The target is a LysR family transcriptional regulator from Enterobacteriaceae.

Target sequence: AQQNILALLHTFETAALHMSFTKAATTLSLTQGAVSQRMRSLESMLGFRLFIRMTRKLQLTDEGERLLSVLAFSLKRISDE

Starting antibody Fv, with its heavy chain (HC) and light chain (LC) each numbered sequentially: VH: QVQLVQSGAEVKKPGSSVKVSCKASGGSIDSYSVSWVRQAPGQGLEWMGDIAPIFGMTNYAQKFQGRVIITADESSNTAYMELNSLKSEDTAVYYCAKLLLDDSDDDYDYGLVGFGIWGQGTMVTVSS VL: DIVLTQTPLSLPVSLGDQASISCRSSQSLLLGDGNNYLHWYLQKPGQSPKLLIYKASNRLSGVPDRFSGSGSGTDFTLKISRVEAEDLGVYFCSQDVTNKYYTFGAGTKLELK

This is the structural model for those sequences.
């Protein structure tokens, strides 16, 4: 369960940085369907929406933006290593 | 299919506390948030708050902030709601509930769609 | 907070009647994705609420097609084309347009004349 949440958060961050489930799937070597399923699982665990579907594009919710901000800070520190 | 089973009815005096349990079966509570919703006699439903499994994070409606404590015990697969400093207006049926995801086949049309799984409710009566 | 106002509060019917229940919101429930984040529940006597309609007009799997939801923005309607005995109970609308902090209408009691 704890391992799964880290993978879900990483998938979310990748999808949010690209604003595209398809690009996130390519980056992570997953199918687009797998990315979508991970985001459904993460939202179910959190109890709120992270994305809103605009016509043929994604938009983050306020909660999604806050989560991304925390993760982007953490990821930048890890990536610089 | 997840099922939620709650503890039994309670009668309490003003000023005391109540702790209602919500045991999940058919799935682990570490996979979804659990919300608490109450219903006073003859009135509508009122969301009290929730707990998310991954951080033990809670969110409380402002009306209940400071009086409600929501917890979860993953080893027993049980969530709890404790309401302190009870008043007569806290007399209500208390429900635990789980959100459902959209069951559409469209991978891009997803999201939480409301409370689809409810416990049976726990009547809490607060009287002198 | 977003206030949901249901009318009528009580709706007496005969079996086979068409029923119409209104829910009005103090703020728009329409988000940029084109969805209205308003949901309908039925609570039968002595039972927990049961989700019927999500995002204004989508029937949950297993809900009979005599139930239909419509509306957008601030005005929403639940219709039952032919009321059956199993449909009796209290109907609630709810919203989560603010992405949590759910609010509910006061309910509409569908009952026999």
């Amino acid at each position: 369960a704890q391992q799964n949440i880290l993978a879900l958060l990483h998938t979310f961050e990748t999808a949010a940085l690209h604003m595209s489930f398809t690009k996130a799937a390519t980056t992570l070597s997953l199918t687009q369907g797998a990315v979508s399923q991970r985001m459904r699982s993460l939202e179910s665990m959190l109890g709120f929406r992270l994305f809103i579907r605009m016509t043929r594009k994604l938009q983050l919710t306020d909660e999604g933006e806050r989560l991304l901000s925390v993760l982007a800070f953490s990821l930048k520190r890890i990536s610089d290593e | 299919q997840v099922q939620l089973v709650q503890s039994g009815a309670e009668v309490k005096k003003p000023g005391s506390s109540v702790k209602v349990s919500c045991k999940a079966s058919g799935g682990s509570i570490d996979s979804y948030s659990v919300s608490w919703v109450r219903q006073a006699p003859g009135q509508g439903l009122e969301w009290m708050g929730d707990i998310a499994p991954i951080f033990g994070m809670t969110n409380y409606a402002q009306k209940f902030q400071g009086r409600v404590i929501i917890t979860a015990d993953e080893s027993s697969n049980t969530a709890y709601m404790e309401l302190n400093s009870l008043k007569s207006e806290d007399t209500a049926v208390y429900y635990c509930a789980k959100l459902l995801l959209d069951d559409s086949d469209d991978d891009y049309d997803y999201g939480l769609v409301g409370f689809g799984i409810w416990g049976q409710g726990t009547m809490v009566t607060v009287s002198s | 907070d977003i206030v949901l106002t249901q009318t009528p509060l009580s709706l007496p019917v005969s079996l086979g009647d068409q029923a119409s229940i209104s829910c009005r919101s103090s703020q728009s429930l329409l988000l940029g994705d084109g969805n209205n984040y308003l949901h309908w529940y039925l609570q039968k006597p002595g039972q927990s609420p049961k989700l019927l309609i999500y995002k204004a007009s989508n029937r949950l799997s297993g809900v009979p097609d005599r139930f239909s939801g419509s509306g957008s923005g601030t005005d929403f309607t639940l219709k039952i084309s032919r009321v059956e005995a199993e449909d009796l109970g209290v109907y609630f609308c709810s919203q989560d347009v603010t992405n949590k902090y759910y609010t509910f209408g006061a309910g509409t009691k569908l009952e026999l004349k």

All structures here, and all verdicts on whether binding rises, falls or holds steady, are computed rather than measured.

Problem: What happens when CDR-H3 takes two substitutions, S to W at HC position 104 and Y to S at HC position 110?

Solution: The mutant ranks better and becomes the parent sequence. HC Y110 lies against target R40, E43 and R53 and hydrogen bonds to E43; the serine trades these for contact with target R49. HC W104 only grazes the target, as S104 does, while HC D102 gains a backbone hydrogen bond to target R40. The loop may settle differently, but neither substitution can be credited alone.

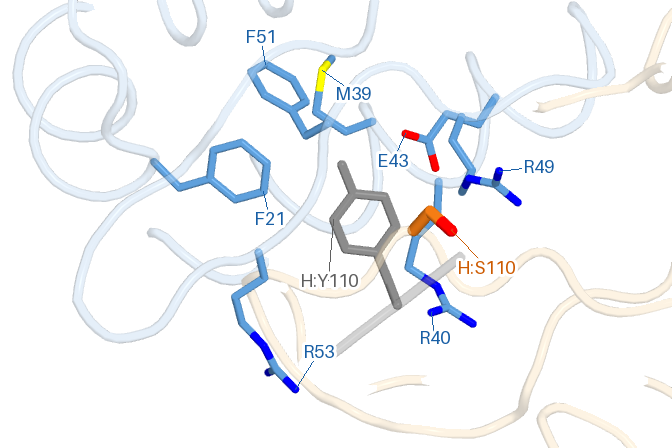
Y to S at HC position 110, with the old side chain gray, the new one orange, and target residues, including R40, E43, R49 and R53, blue. The close-ups each come from a single predicted structure, whose polar contacts are dashed; a bond that most other predictions lack is treated as absent in the text.

Problem: Next door in the same loop, what does G to S at HC position 111 do?

Solution: The modelled interaction gets weaker, and the glycine stays. HC G111 brushes target R40, whereas the serine finds no lasting partner. Its neighbours suffer too: HC D102 loses its backbone hydrogen bond to target R40, HC S110 leaves target R49, and HC L112 leaves target E43. The loop may need glycine's flexibility or small size to position them.

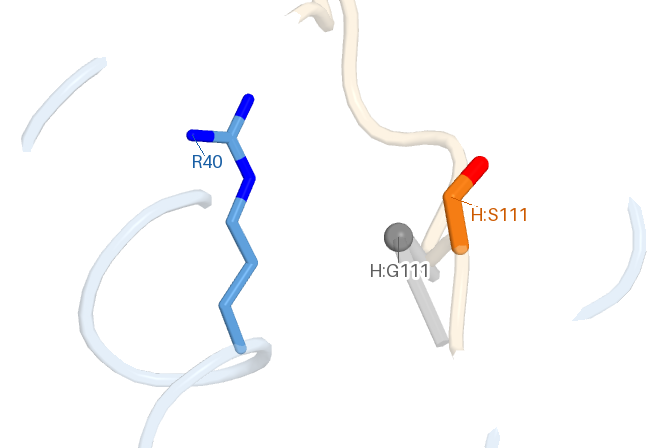
G to S at HC position 111, with target R40.

Problem: How does K to L at LC position 100, in CDR-L3, compare with the parent sequence?

Solution: It is predicted to boost binding and is carried forward. The lysine rests on target F48 and hydrogen bonds to the backbone of target L46. Leucine keeps only the F48 contact. A nonpolar side chain plausibly suits this aromatic surface well enough to outweigh the lost bond, since it has no charge to pull out of water.

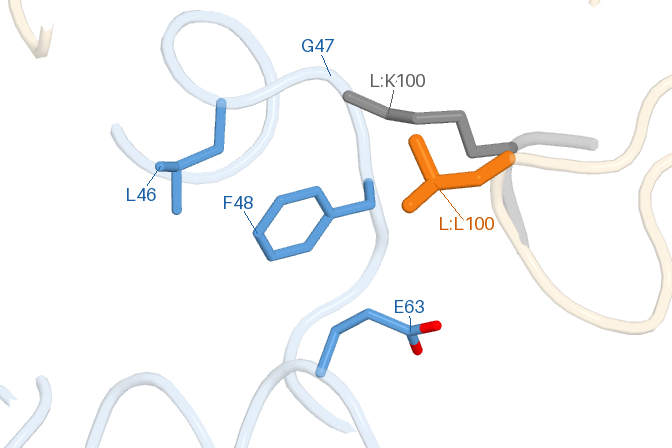
K to L at LC position 100, with target L46, G47, F48 and E63.

Problem: In CDR-H1, what follows from Y to R at HC position 32?

Solution: This mutant ranks far worse and is dropped. The tyrosine only skims target S44 and M45, yet with arginine the antibody cannot be placed reliably on the target. Such light contacts do not explain the loss; perhaps the aromatic ring supports the loop's shape.

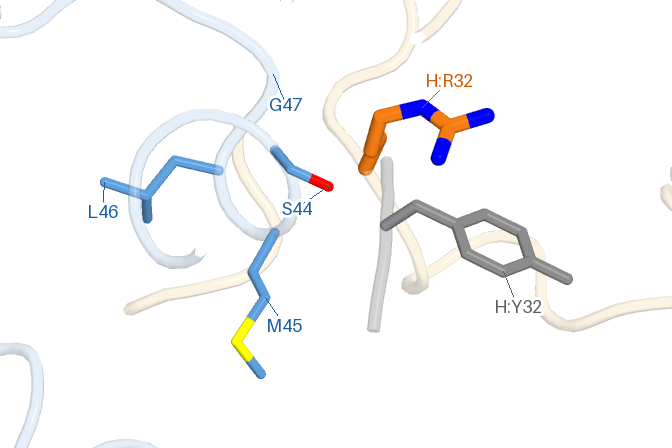
Y to R at HC position 32, with target S44, M45, L46 and G47.

Problem: What should we expect from Y to E at LC position 37, in CDR-L1?

Solution: By the model, the mutant is far less likely to bind, so the tyrosine remains. LC Y37 lies against target R49. Glutamate could in principle pair with that arginine, but no dependable binding arrangement emerges. Target R49 already has a salt bridge to LC D96 and may be better served by a broad ring than by another acid.

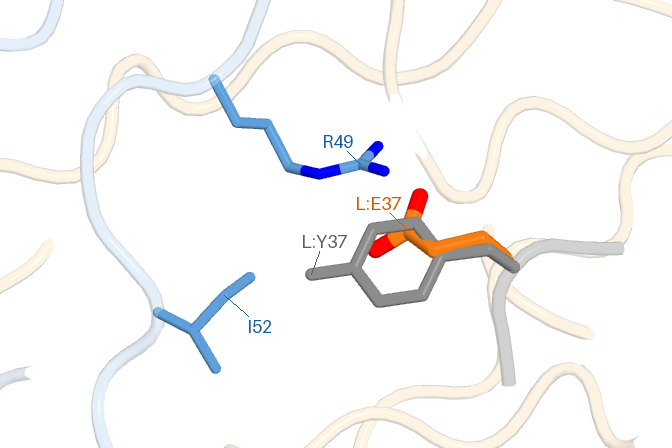
Y to E at LC position 37, overlaid on the parent's pose, with target R49 and I52.

Problem: Suppose we combine S to K at HC position 31 with D to E at HC position 103. Where does the mutant rank?

Solution: It ranks about the same, and the parent sequence stands. In CDR-H1, lysine brushes target S44 and M45 just as serine does, and in CDR-H3 either acid only grazes target R40. HC D102 loses a salt bridge with target R40, at no evident net cost.

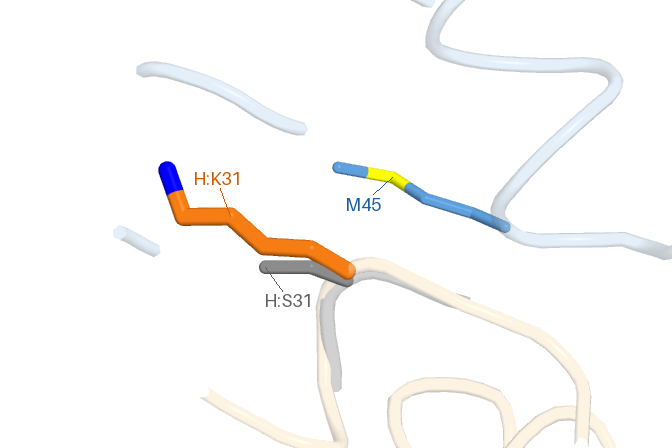
S to K at HC position 31, with target M45.

Problem: What is the effect of S to L at HC position 33, in CDR-H1?

Solution: The substitution is predicted to diminish binding sharply and is not kept. HC S33 makes a backbone-to-backbone hydrogen bond with target S44, while the leucine mutant has no trustworthy pose. Leucine has the same backbone groups, but such a bond draws the chains close together, probably leaving little room for a larger side chain.

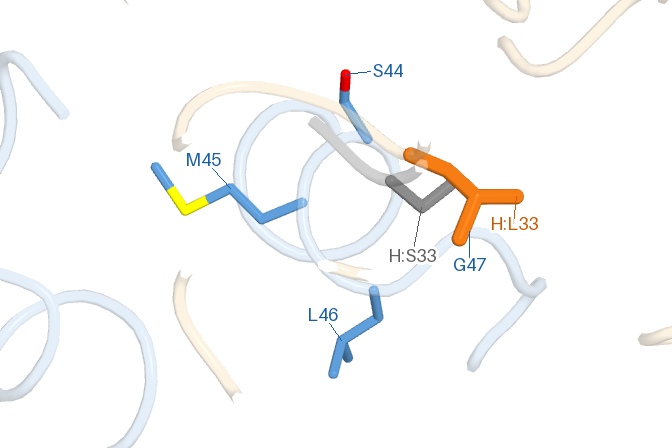
S to L at HC position 33, with target S44, M45, L46 and G47.

Problem: How do M to F at HC position 57 and L to T at HC position 99 fare together?

Solution: The pair ranks far worse, and neither is retained. HC M57 in CDR-H2 meets target F48, and HC L99 in CDR-H3 covers target G47. The mutant's placement is too uncertain to read contacts from. A rigid ring may fit less well than flexible methionine, or short, polar threonine may leave a gap; the effects cannot be separated.

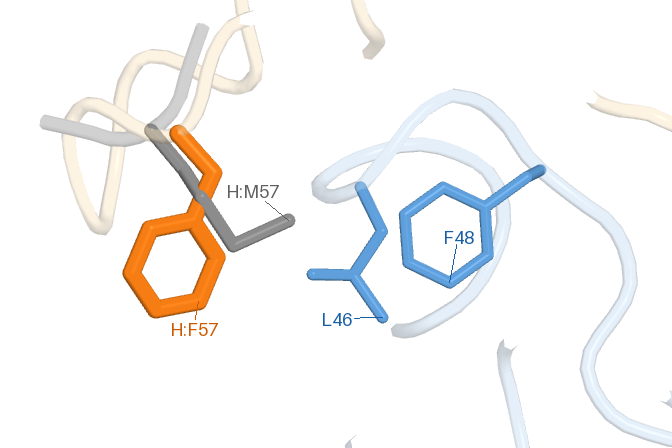
M to F at HC position 57, overlaid on the parent's pose, with target L46 and F48.

Problem: Also in CDR-H2, what comes of I to W at HC position 54?

Solution: The modelled interaction gets much weaker, so the isoleucine stays. HC I54 nestles against I5 and M45 on the target's helices, whereas tryptophan yields no convincing complex. Both side chains are hydrophobic, which suggests that size and shape matter on this patch and that the indole is too bulky.

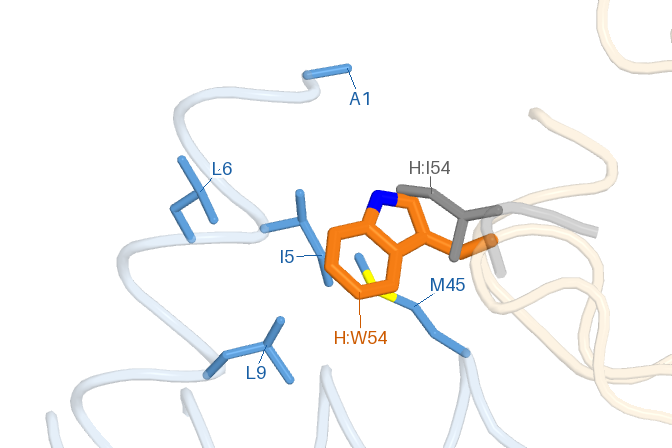
I to W at HC position 54, overlaid on the parent's pose, with target I5, L6, L9 and M45.

Problem: What does G to E at HC position 111 do?

Solution: It ranks far worse and is set aside. The glycine sits in light contact with target R40 and E43, and with glutamate no reliable pose is found. Repulsion from target E43 may contribute, but uncharged serine also ranks worse here, so the simpler inference is that this loop position tolerates side chains poorly.

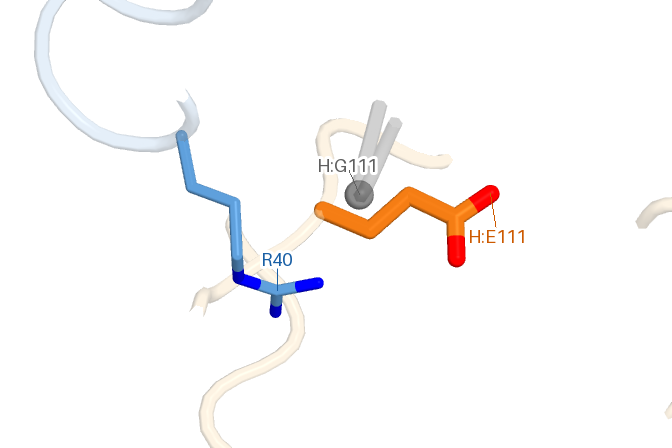
G to E at HC position 111, overlaid on the parent's pose, with target R40.

Problem: What if S to Y at HC position 33 accompanies D to E at HC position 103?

Solution: Binding becomes far less likely, by the model, and the parent sequence is unchanged. The parent's backbone bond from HC S33 to target S44, and its glancing contact from HC D103 to target R40, give way to an uncertain placement. Crowding at position 33 would agree with the leucine result, although tyrosine is not tested alone.

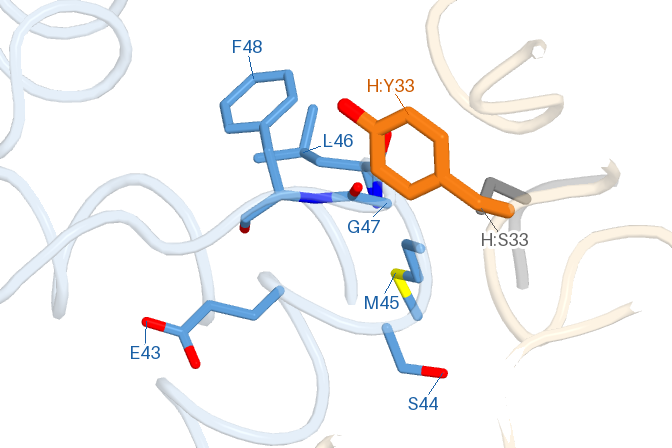
S to Y at HC position 33, overlaid on the parent's pose, with target residues E43 through F48.

Problem: How does the antibody respond to Y to F at HC position 32?

Solution: The modelled interaction gets stronger, and this mutant becomes the parent sequence. Phenylalanine skims target S44 and M45 just as tyrosine does. The differences lie nearby: HC S31 gains a backbone hydrogen bond to target S44, while HC F55 loses contact with target L9. Together with the arginine result, this suggests that the ring matters and that shedding the hydroxyl lets CDR-H1 sit more favorably.

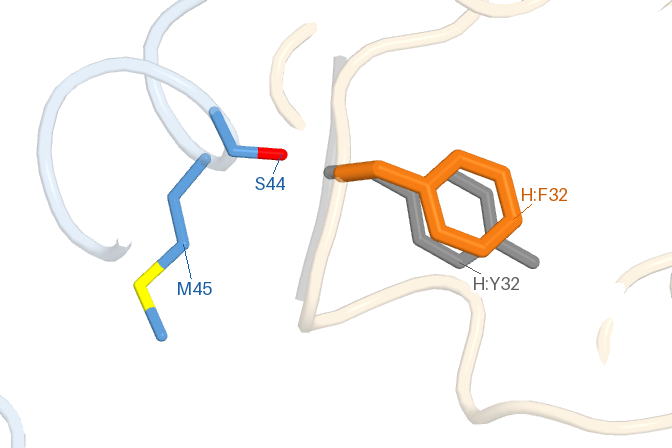
Y to F at HC position 32, with target S44 and M45.

Problem: One residue earlier, what about S to T at HC position 31?

Solution: Predicted binding holds about steady, and the serine is kept. Both residues make the backbone hydrogen bond to target S44. The side chain seems to matter little, in keeping with the earlier mutant carrying lysine here.

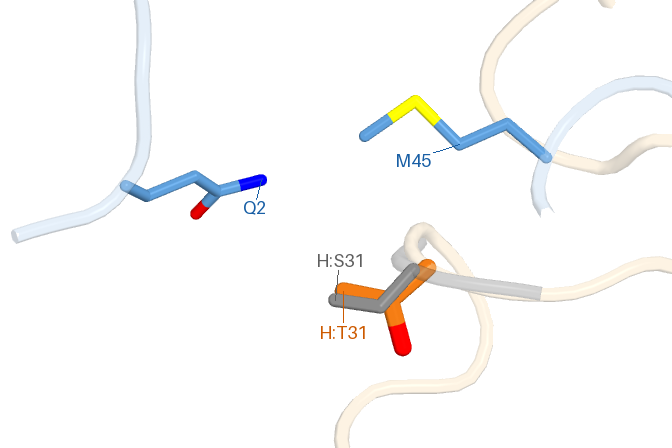
S to T at HC position 31, with target Q2 and M45.

Problem: In CDR-L3, what results from N to S at LC position 99 together with L to K at LC position 100?

Solution: The pair is predicted to diminish binding and is discarded. Serine preserves the asparagine's contacts with target F48 and R49, including the hydrogen bond to the R49 backbone, but no longer touches or bonds to target E63. Lysine exchanges the leucine's contact with target F48 for one with E63, and comes near the like charge of target R66. Lysine has already ranked below leucine here, but the serine's share of the loss is unknown.

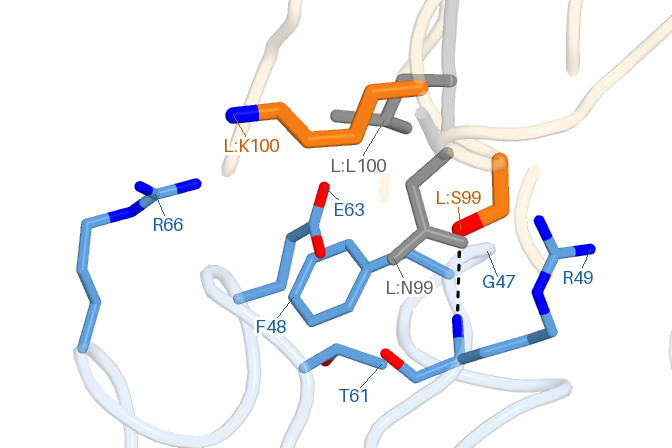
N to S at LC position 99 and L to K at LC position 100, with target F48, R49, E63 and R66.

Problem: Back in CDR-H3, where does D to F at HC position 109 rank?

Solution: It comes out roughly level with the parent sequence and is not adopted. Aspartate grazes target R53, and phenylalanine grazes target R40 and R53. Neither engages firmly, which may be why such different chemistry has so little effect.

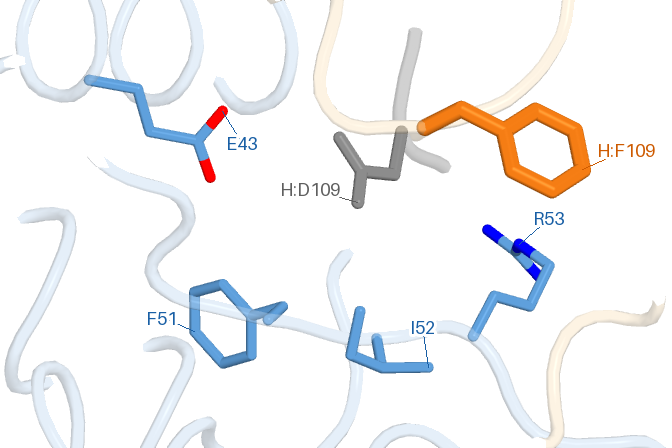
D to F at HC position 109, with target E43, F51, I52 and R53.

Problem: In the same loop, what does D to N at HC position 107 bring?

Solution: The modelled interaction is essentially unchanged, and the aspartate stays. It makes faint contact with target Q32, S36 and R53, and asparagine does so with S36 and R53. The negative charge appears dispensable despite the nearby arginine.

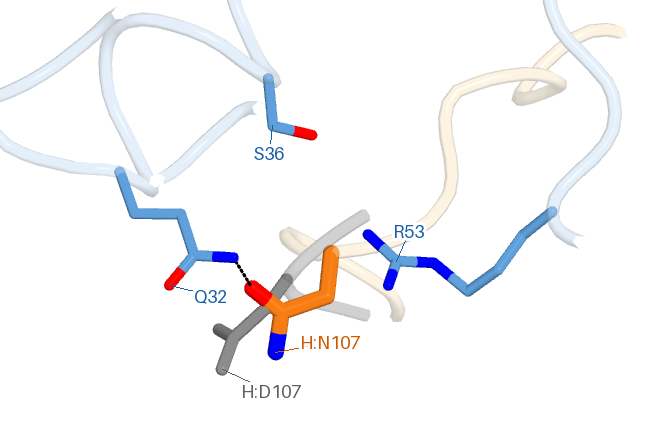
D to N at HC position 107, with target Q32, S36 and R53.

Problem: What happens with M to R at HC position 57 plus L to T at HC position 112?

Solution: The mutant ranks far worse and is rejected. In the parent sequence, HC M57 and L112 both press against target F48, and L112 also meets target E43. Arginine scarcely reaches F48, threonine only brushes target E43 and R49, and HC I54 loses its hold on target M45. The polar replacements probably undo the hydrophobic cover around F48, though neither can be blamed alone.

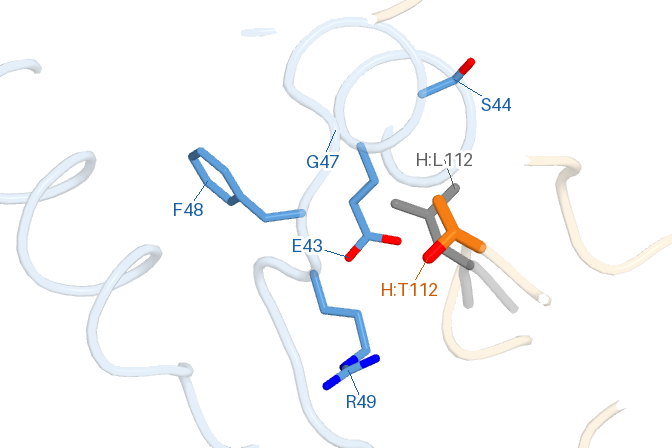
L to T at HC position 112, with target E43, S44, G47, F48 and R49.

The best design of the series carries Y to F at HC position 32, S to W at HC position 104, Y to S at HC position 110 and K to L at LC position 100. It ranks far better than the start, and its interface is predicted with moderate confidence.

Final sequence: VH: QVQLVQSGAEVKKPGSSVKVSCKASGGSIDSFSVSWVRQAPGQGLEWMGDIAPIFGMTNYAQKFQGRVIITADESSNTAYMELNSLKSEDTAVYYCAKLLLDDWDDDYDSGLVGFGIWGQGTMVTVSS VL: DIVLTQTPLSLPVSLGDQASISCRSSQSLLLGDGNNYLHWYLQKPGQSPKLLIYKASNRLSGVPDRFSGSGSGTDFTLKISRVEAEDLGVYFCSQDVTNLYYTFGAGTKLELK

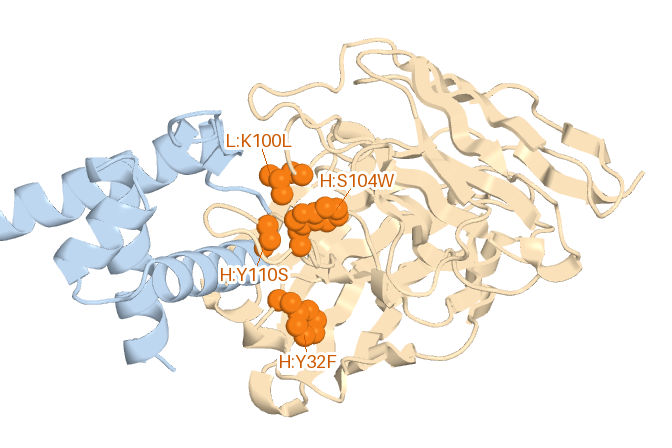
The whole final complex, with the target pale blue, the binder pale orange and the side chains that differ from the start as orange spheres.

What, then, does this target want from a binder? The predictions favor well-fitted nonpolar side chains over its hydrophobic surface. HC A52, I54 and F55 cover the helical patch of target I5, L42, M45 and L46, while HC L99 covers target G47, and HC M57, HC L112 and LC L100 surround target F48. Around target R49 they favor the ring of LC Y37, the acid of LC D96, a backbone bond from LC V97 and the amide of LC N99, which also reaches target E63.

Backbone hydrogen bonds carry much of the rest, joining HC S31 and S33 to target S44, HC D102 to target R40, and HC Y108 to target R53. In these loops the predictions favor a small residue at HC position 33, phenylalanine at HC position 32 and glycine at HC position 111, even though the last two hardly touch the target. HC positions 31, 103, 107 and 109 appear tolerant of the substitutions tried. The predictions argue against extra bulk at HC positions 33, 54 and 111, against charged replacements for the rings at HC position 32 and LC position 37, and against making the cluster around target F48 more polar.